# Tuning a nanobody against ribosomal protein L30

The target is 50S ribosomal protein L30 from unclassified Candidatus Riflebacteria.

Target sequence: MHCAKCAASKSWRDIVALLQARSSTAKEKTMTEKKVTIKLIKSMIGATQRQIKTLRALGLRRMQQEVEQVATPQILGMLDKVQRWVEIK

Starting nanobody, numbered sequentially: EVQLVESGGGLVQAGGSLRLSCAASGRTDDIGTMGWFRQAPGKERTFVARINVYIGITYYADSVKGRFTISRDNAKNTVYLQMNSLKPEDTAIYYCAARSVYNDSDDFDYWGQGTQVTVSS

Predicted starting complex, target first:
């Protein structure tokens, strides 16, 4: 079953916060069924083989590379697994 | 070596609201996902909501969409679950959970002790 529950809907008003410094106030980034720009911001060294495959499947091969993807449930699931290596614009 | 401490549970009337908090401490720099699960008496633990700490994407179980909101305060390593329009069927022990950025599975690595939420008619 490909999951009637996989309509993992997202709040489009969610405020995105990075883990680095708490002093920054993150502006909202809402990513449900819309195009997103994904940037590789961290070296793949140290990532698991599965995470490396996921990054490459997203189209990310080089540091600072940006790709545009539709935020389908599949793409969101991939981002869920590699979130530390990417930034979403 | 990550500790998760829930608070904010209690008794509330149906239709009411409650806000749960989960504070993470210890080696929190590798946490990538935080979330909430719940377990009603005699039932299996089920997913409620989760948030990706690096990219901010949230996910909800269908049973709570539109009523519950998960959010995070980065400065405090704290995740909140705002529960509105509560129903008696929301009665459960609510568990905070966290997953490492290096965990390739859907399983969560760290679990809190749980906080009781009771919704009376």
């Amino acid at each position: 079953m490909h999951c009637a529950k996989c309509a993992a809907s997202k709040s489009w008003r969610d405020i995105v916060a990075l883990l680095q410094a708490r002093s920054s106030t993150a502006k909202e980034k809402t990513m449900t069924e819309k195009k997103v720009t994904i940037k590789l911001i961290k070296s793949m060294i140290g990532a698991t083989q599965r995470q490396i495959k996921t990054l490459r499947a997203l189209g990310l091969r080089r540091m600072q590379q940006e790709v545009e993807q539709v935020a389908t449930p599949q793409i969101l699931g991939m981002l869920d697994k590699v979130q530390r290596w990417v930034e979403i614009k | 070596e990550v500790q998760l401490v829930e608070s904010g549970g209690g008794l509330v009337q149906a239709g009411g609201s409650l806000r749960l908090s989960c504070a993470a401490s210890g080696r929190t720099d590798d946490i990538g996902t935080m979330g909430w699960f719940r377990q009603a008496p005699g039932k299996e633990r089920t997913f409620v909501a989760r948030i990706n700490v690096y990219i901010g994407i949230t996910y909800y179980a269908d049973s709570v969409k539109g009523r519950f909101t998960i959010s995070r305060d980065n400065a405090k390593n704290t995740v909140y679950l705002q529960m509105n329009s509560l129903k008696p069927e929301d009665t459960a022990i609510y568990y905070c959970a966290a997953r490492s950025v290096y965990n390739d599975s859907d399983d969560f690595d760290y679990w809190g002790q749980g906080t009781q939420v009771t919704v009376s008619s």

Structures and outcomes alike are computed: a prediction, not an assay, decides each answer.

## Variant 1

Q: Do the nanobody substitutions Gly56 to Ile, Thr58 to Tyr and Asp104 to Trp affect binding?

A: They seem to: predicted binding weakens, so the starting nanobody remains the working design. Of the original residues, only Asp104 in CDR3 makes steady contact, hydrogen bonding to target Thr48 and resting against target Arg50. The variant cannot be placed reliably, leaving the cause open.

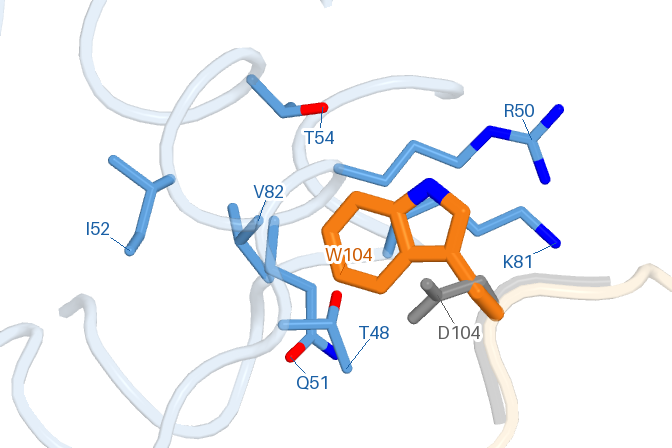
Asp104 to Trp, overlaid on the earlier pose near target Thr48 and Arg50, with the old side chain gray, the new orange and target residues blue. These views use one predicted model apiece and draw its polar contacts as dashes; some don't hold up in repeat predictions, and the text doesn't count them.

## Variant 2

Q: Can Ile55 to Thr with Val101 to Pro be regarded as beneficial?

A: No, the pair is predicted to be highly detrimental. Ile55 in CDR2 lies against target Leu79, Gln83 and Ile88, while the nanobody's Val101 backbone bonds to target Gln51. No dependable pose emerges, but threonine may sacrifice hydrophobic contact and proline may distort CDR3.

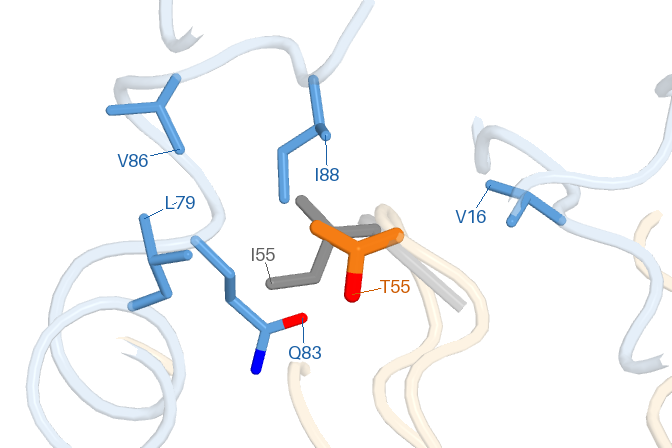
Ile55 to Thr, overlaid on the earlier pose near target Leu79, Gln83 and Ile88.

## Variant 3

Q: Do Gly32 to Leu and Tyr102 to Val confer improved recognition?

A: No, predicted recognition worsens sharply. The backbone of Gly32 in CDR1 bonds to target Gln83, and Tyr102 in CDR3 engages target Arg84 and Trp85. Valine lacks tyrosine's ring and hydroxyl, a possible cost, though the new arrangement is uncertain.

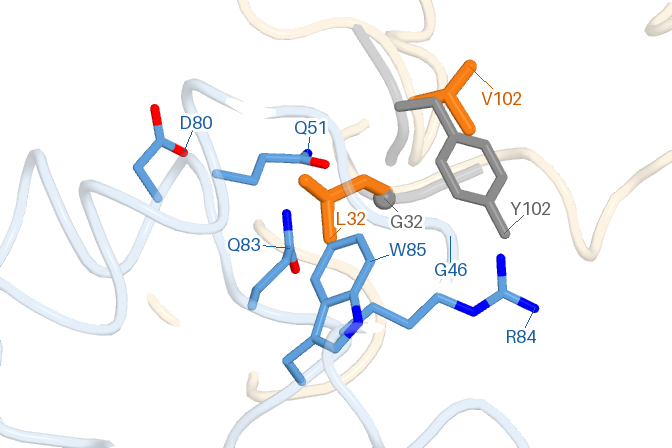
Tyr102 to Val and Gly32 to Leu, overlaid on the earlier pose near target Gln83, Arg84 and Trp85.

## Variant 4

Q: How do Thr33 to Gln and Thr58 to Glu look for binding?

A: Poor; modelled binding deteriorates. Nanobody Thr33 hydrogen bonds to target Gln83, whereas Thr58 has no regular partner. The longer glutamine might disturb that bond, but there is no trustworthy pose to check.

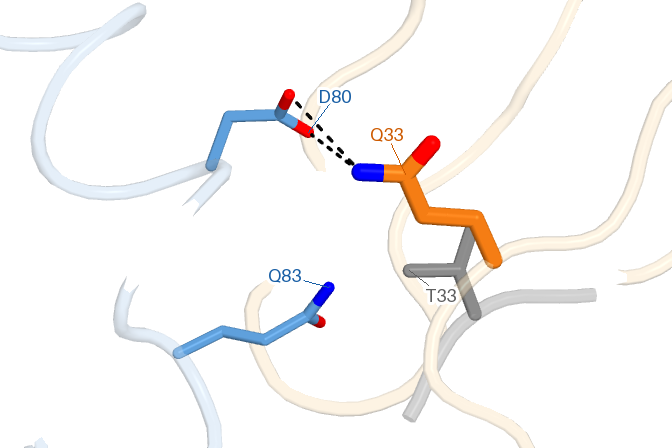
Thr33 to Gln beside target Asp80 and Gln83.

## Variant 5

Q: Do Thr33 to Ser, Asn52 to Leu and Asn103 to Ser improve complementarity?

A: No, predicted binding worsens. Nanobody Thr33 and Asn52 hydrogen bond to target Gln83 and Asp80 respectively, while Asn103 makes no lasting contact. With the variant's placement unresolved, these contacts do not explain the decline.

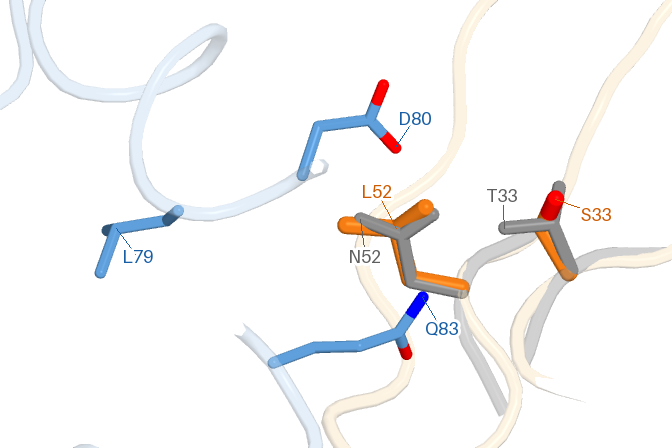
Asn52 to Leu and Thr33 to Ser, overlaid on the earlier pose near target Asp80 and Gln83.

## Variant 6

Q: Do Gly32 to Arg, Asn52 to Met and Asp104 to Tyr affect binding?

A: They seem to: predicted binding improves, and all three enter the working design. Arg32 forms a salt bridge with target Asp80, and Met52 lies against target Asp80 and Gln83. Tyr104 leaves target Thr48 to cover target Arg50, Gln51 and Lys81, hydrogen bonding to the first two backbones and to target Thr54.

The pose shifts, costing nanobody Arg50 its salt bridge and Thr33 its hydrogen bond. The gains plausibly outweigh these losses, though no single substitution can take the credit.

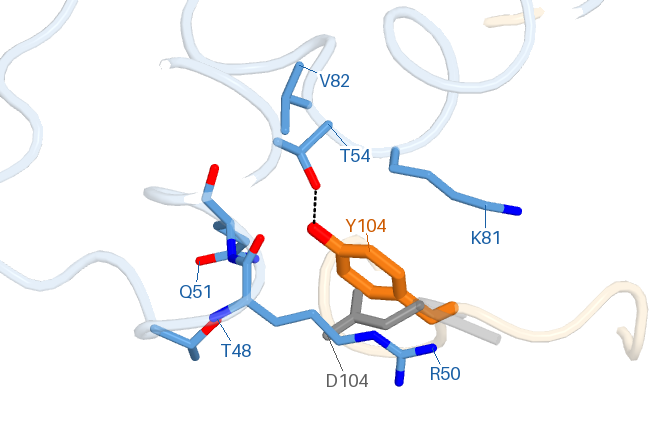
Asp104 to Tyr among target Arg50, Gln51, Thr54 and Lys81.

## Variant 7

Q: Are Tyr54 to Ser and Tyr104 to Ser beneficial for engaging the target?

A: No, they are predicted to be severely detrimental. Tyr54 in CDR2 rests on target Gln83 and Arg84, and nanobody Tyr104 spans target Arg50, Gln51 and Lys81. Serine is probably too small to replace these rings, although no reliable pose shows this.

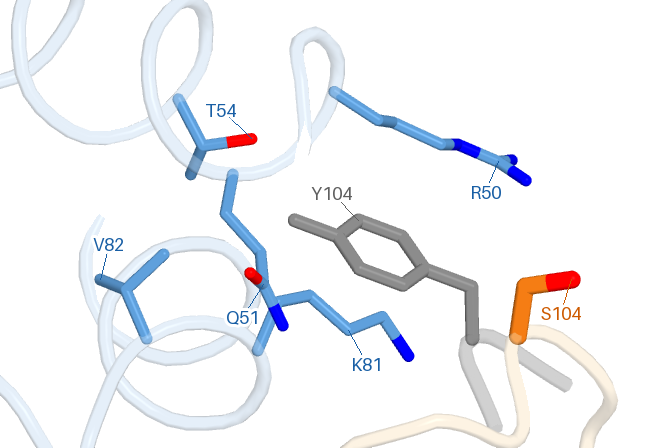
Tyr104 to Ser, overlaid on the earlier pose near target Arg50, Gln51 and Lys81.

## Variant 8

Q: Do Arg32 to Lys and Ser105 to Asn improve recognition?

A: No, computed recognition worsens greatly. Lys32 keeps the positive charge but loses the bridge to target Asp80, suggesting that arginine's reach and shape matter. Position 105 loses a marginal contact with target Lys81, and the shifted nanobody's Tyr104 no longer bonds to target Thr54.

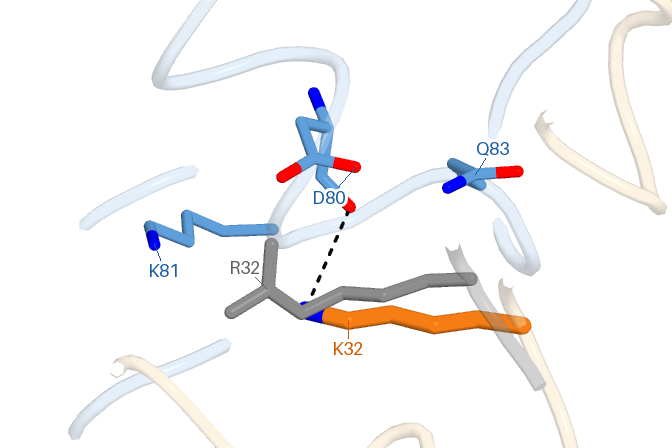
Arg32 to Lys beside target Asp80, Lys81 and Gln83.

## Variant 9

Q: How do Asp30 to His and Thr33 to Asn look for binding?

A: Promising: predicted binding improves, and both CDR1 substitutions are kept. His30 gives up a salt bridge to target Arg84, but Asn33 hydrogen bonds to target Asp80, which threonine only grazes. Nanobody Arg32 also settles against target Lys81 and Gln83, so a closer fit here may repay the lost bridge.

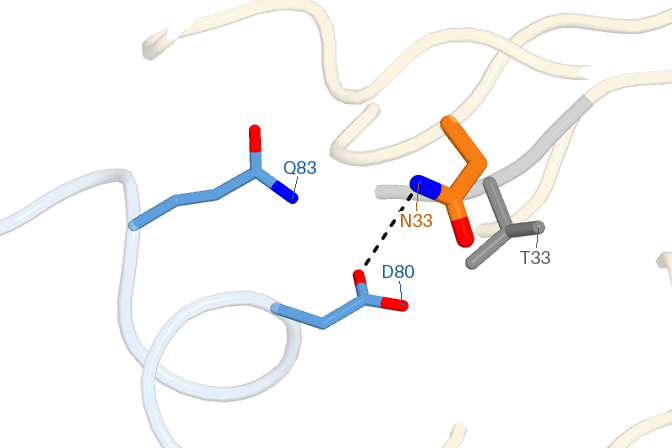
Thr33 to Asn beside target Asp80 and Gln83.

## Variant 10

Q: Do Arg32 to Ile and Val101 to Ile improve complementarity?

A: No, modelled binding is far worse. Ile101 gains contact with target Trp85 but loses its backbone bond to target Gln51. Uncharged Ile32 cannot bridge to target Asp80, and nanobody Tyr104 sheds contacts as the pose moves. These losses likely dominate.

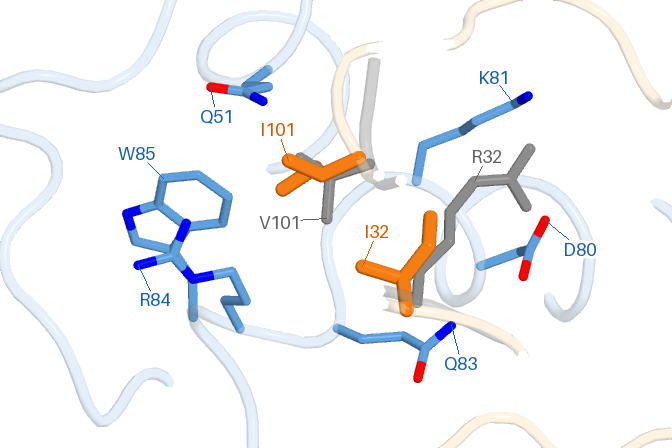
Arg32 to Ile and Val101 to Ile near target Asp80, Arg84 and Trp85, with the old nanobody overlaid on the new pose.

## Variant 11

Q: Do Met52 to Ile and Gly56 to Ser affect binding?

A: They seem to: predicted binding weakens drastically. Met52 lies across target Asp80 and Gln83, while nanobody Gly56 brushes target Trp12. Branched isoleucine may fit less well than flexible methionine, or CDR2 may need glycine's freedom; the pose is too uncertain to tell.

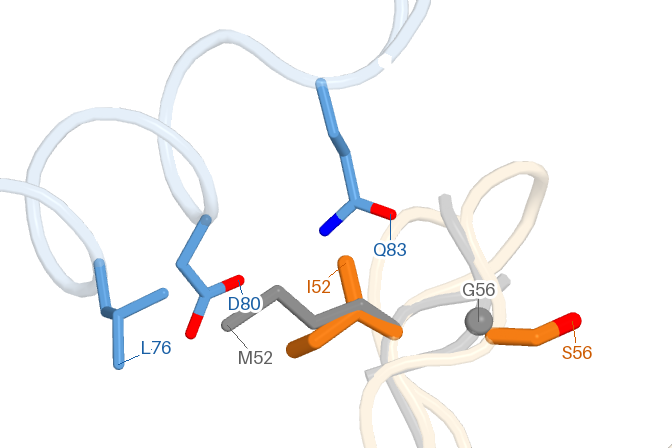
Met52 to Ile and Gly56 to Ser, overlaid on the earlier pose near target Leu76, Asp80 and Gln83.

## Variant 12

Q: Can Val53 to Leu with Ile55 to Leu be regarded as beneficial?

A: Yes, the pair is predicted to help, and it joins the working design. Leu53 preserves a backbone bond to target Gln83. Leu55 retains target Gln83 and Ile88 while adding target Leu79 and Val86, and a shift brings nanobody Ile57 against target Val16. Fuller coverage of this hydrophobic patch probably explains the gain.

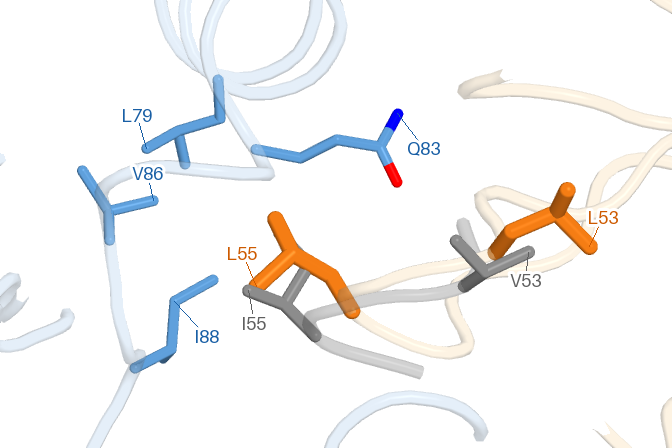
Ile55 to Leu and Val53 to Leu beside target Leu79, Gln83, Val86 and Ile88.

## Variant 13

Q: Do Leu55 to Val and Tyr102 to Pro confer improved recognition?

A: No, predicted recognition falls steeply, and no convincing pose remains. Valine may be too short for the patch that Leu55 covers. Proline removes a ring that now touches target Thr48 and could also bend CDR3.

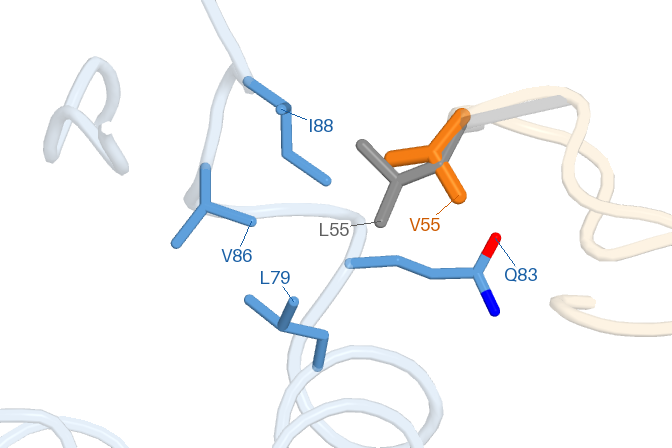
Leu55 to Val, overlaid on the earlier pose near target Leu79, Val86 and Ile88.

## Variant 14

Q: How do Asn33 to Arg, Tyr54 to Ala and Val101 to Ser look for binding?

A: Very poor; computed binding deteriorates sharply. Nanobody Tyr54 and Val101 both lean on target Arg84, and smaller replacements may uncover it. Arginine might also crowd the spot where Asn33 bonds to target Asp80. The new contacts cannot be assigned reliably.

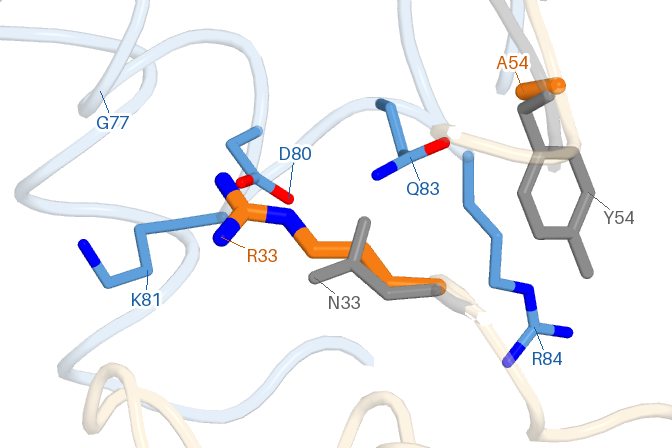
Tyr54 to Ala and Asn33 to Arg, overlaid on the earlier pose near target Asp80, Gln83 and Arg84.

## Variant 15

Q: Do Arg32 to His and Leu55 to Phe improve complementarity?

A: No, predicted binding is much worse. Phe55 touches the same target residues as leucine, but His32 loses the bridge to target Asp80. The shifted pose also puts nanobody Arg99 near the like-charged target Lys81. The missing bridge is a likely cause, though phenylalanine's bulk may contribute.

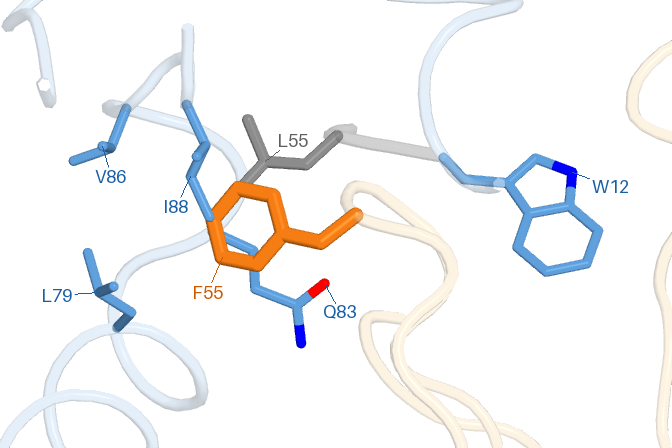
Leu55 to Phe among target Trp12, Leu79, Val86 and Ile88.

## Variant 16

Q: Do Arg32 to Pro and Tyr104 to Trp affect binding?

A: They seem to: modelled binding weakens greatly. Pro32 forfeits the bridge to target Asp80. Trp104 covers the same neighbours as tyrosine but drops the hydrogen bonds to target Arg50, Gln51 and Thr54. New bonds to target Lys81 and Arg84 apparently cannot compensate.

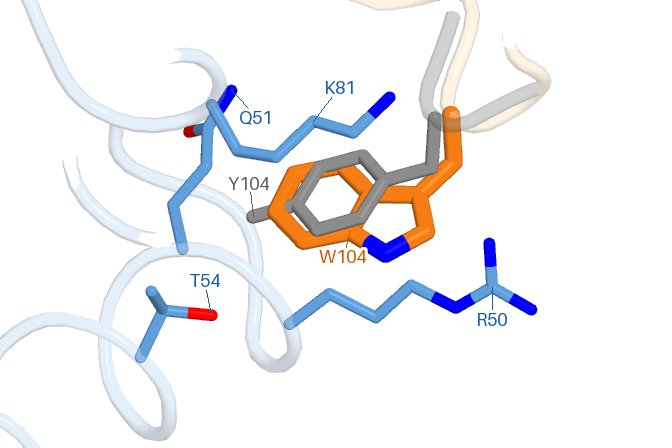
Tyr104 to Trp near target Arg50, Gln51, Thr54 and Lys81, with the old nanobody overlaid on the new pose.

## What the target wants

The best design is variant 12, which also carries the substitutions of variants 6 and 9. It is predicted to bind far better than the start, with a confidently modelled interface.

Final sequence: EVQLVESGGGLVQAGGSLRLSCAASGRTDHIRNMGWFRQAPGKERTFVARIMLYLGITYYADSVKGRFTISRDNAKNTVYLQMNSLKPEDTAIYYCAARSVYNYSDDFDYWGQGTQVTVSS

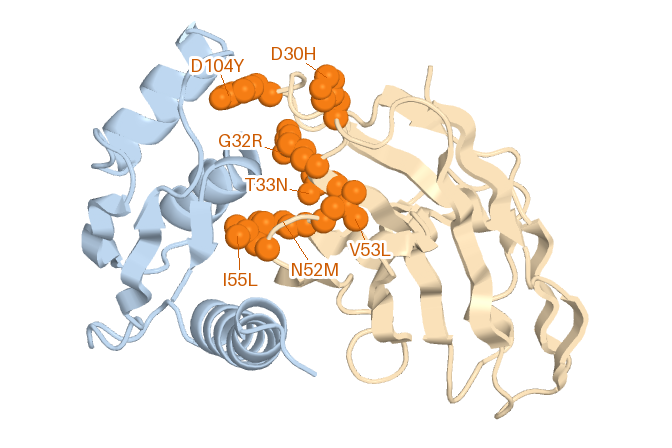
The final complex, with the target pale blue, the nanobody pale orange and side chains that differ from the start as orange spheres.

The predictions favor a nanobody centred on the target's helical Asp80, Lys81, Gln83 and Arg84. Nanobody Arg32 and Asn33 give Asp80 a charged partner and a hydrogen bond, with flexible Met52 alongside, while the backbone at 32, 53 and 54 holds Gln83. Around this core, they favor leucine at 55 for the hydrophobic patch, Tyr54 and Val101 against target Arg84, and tyrosine at 104 for both packing and hydrogen bonding.

The predictions argue against replacing Arg32, even with lysine, shrinking positions 54, 55 or 104, or putting proline at 101 or 102. Because every variant combines substitutions, each of these preferences remains an inference.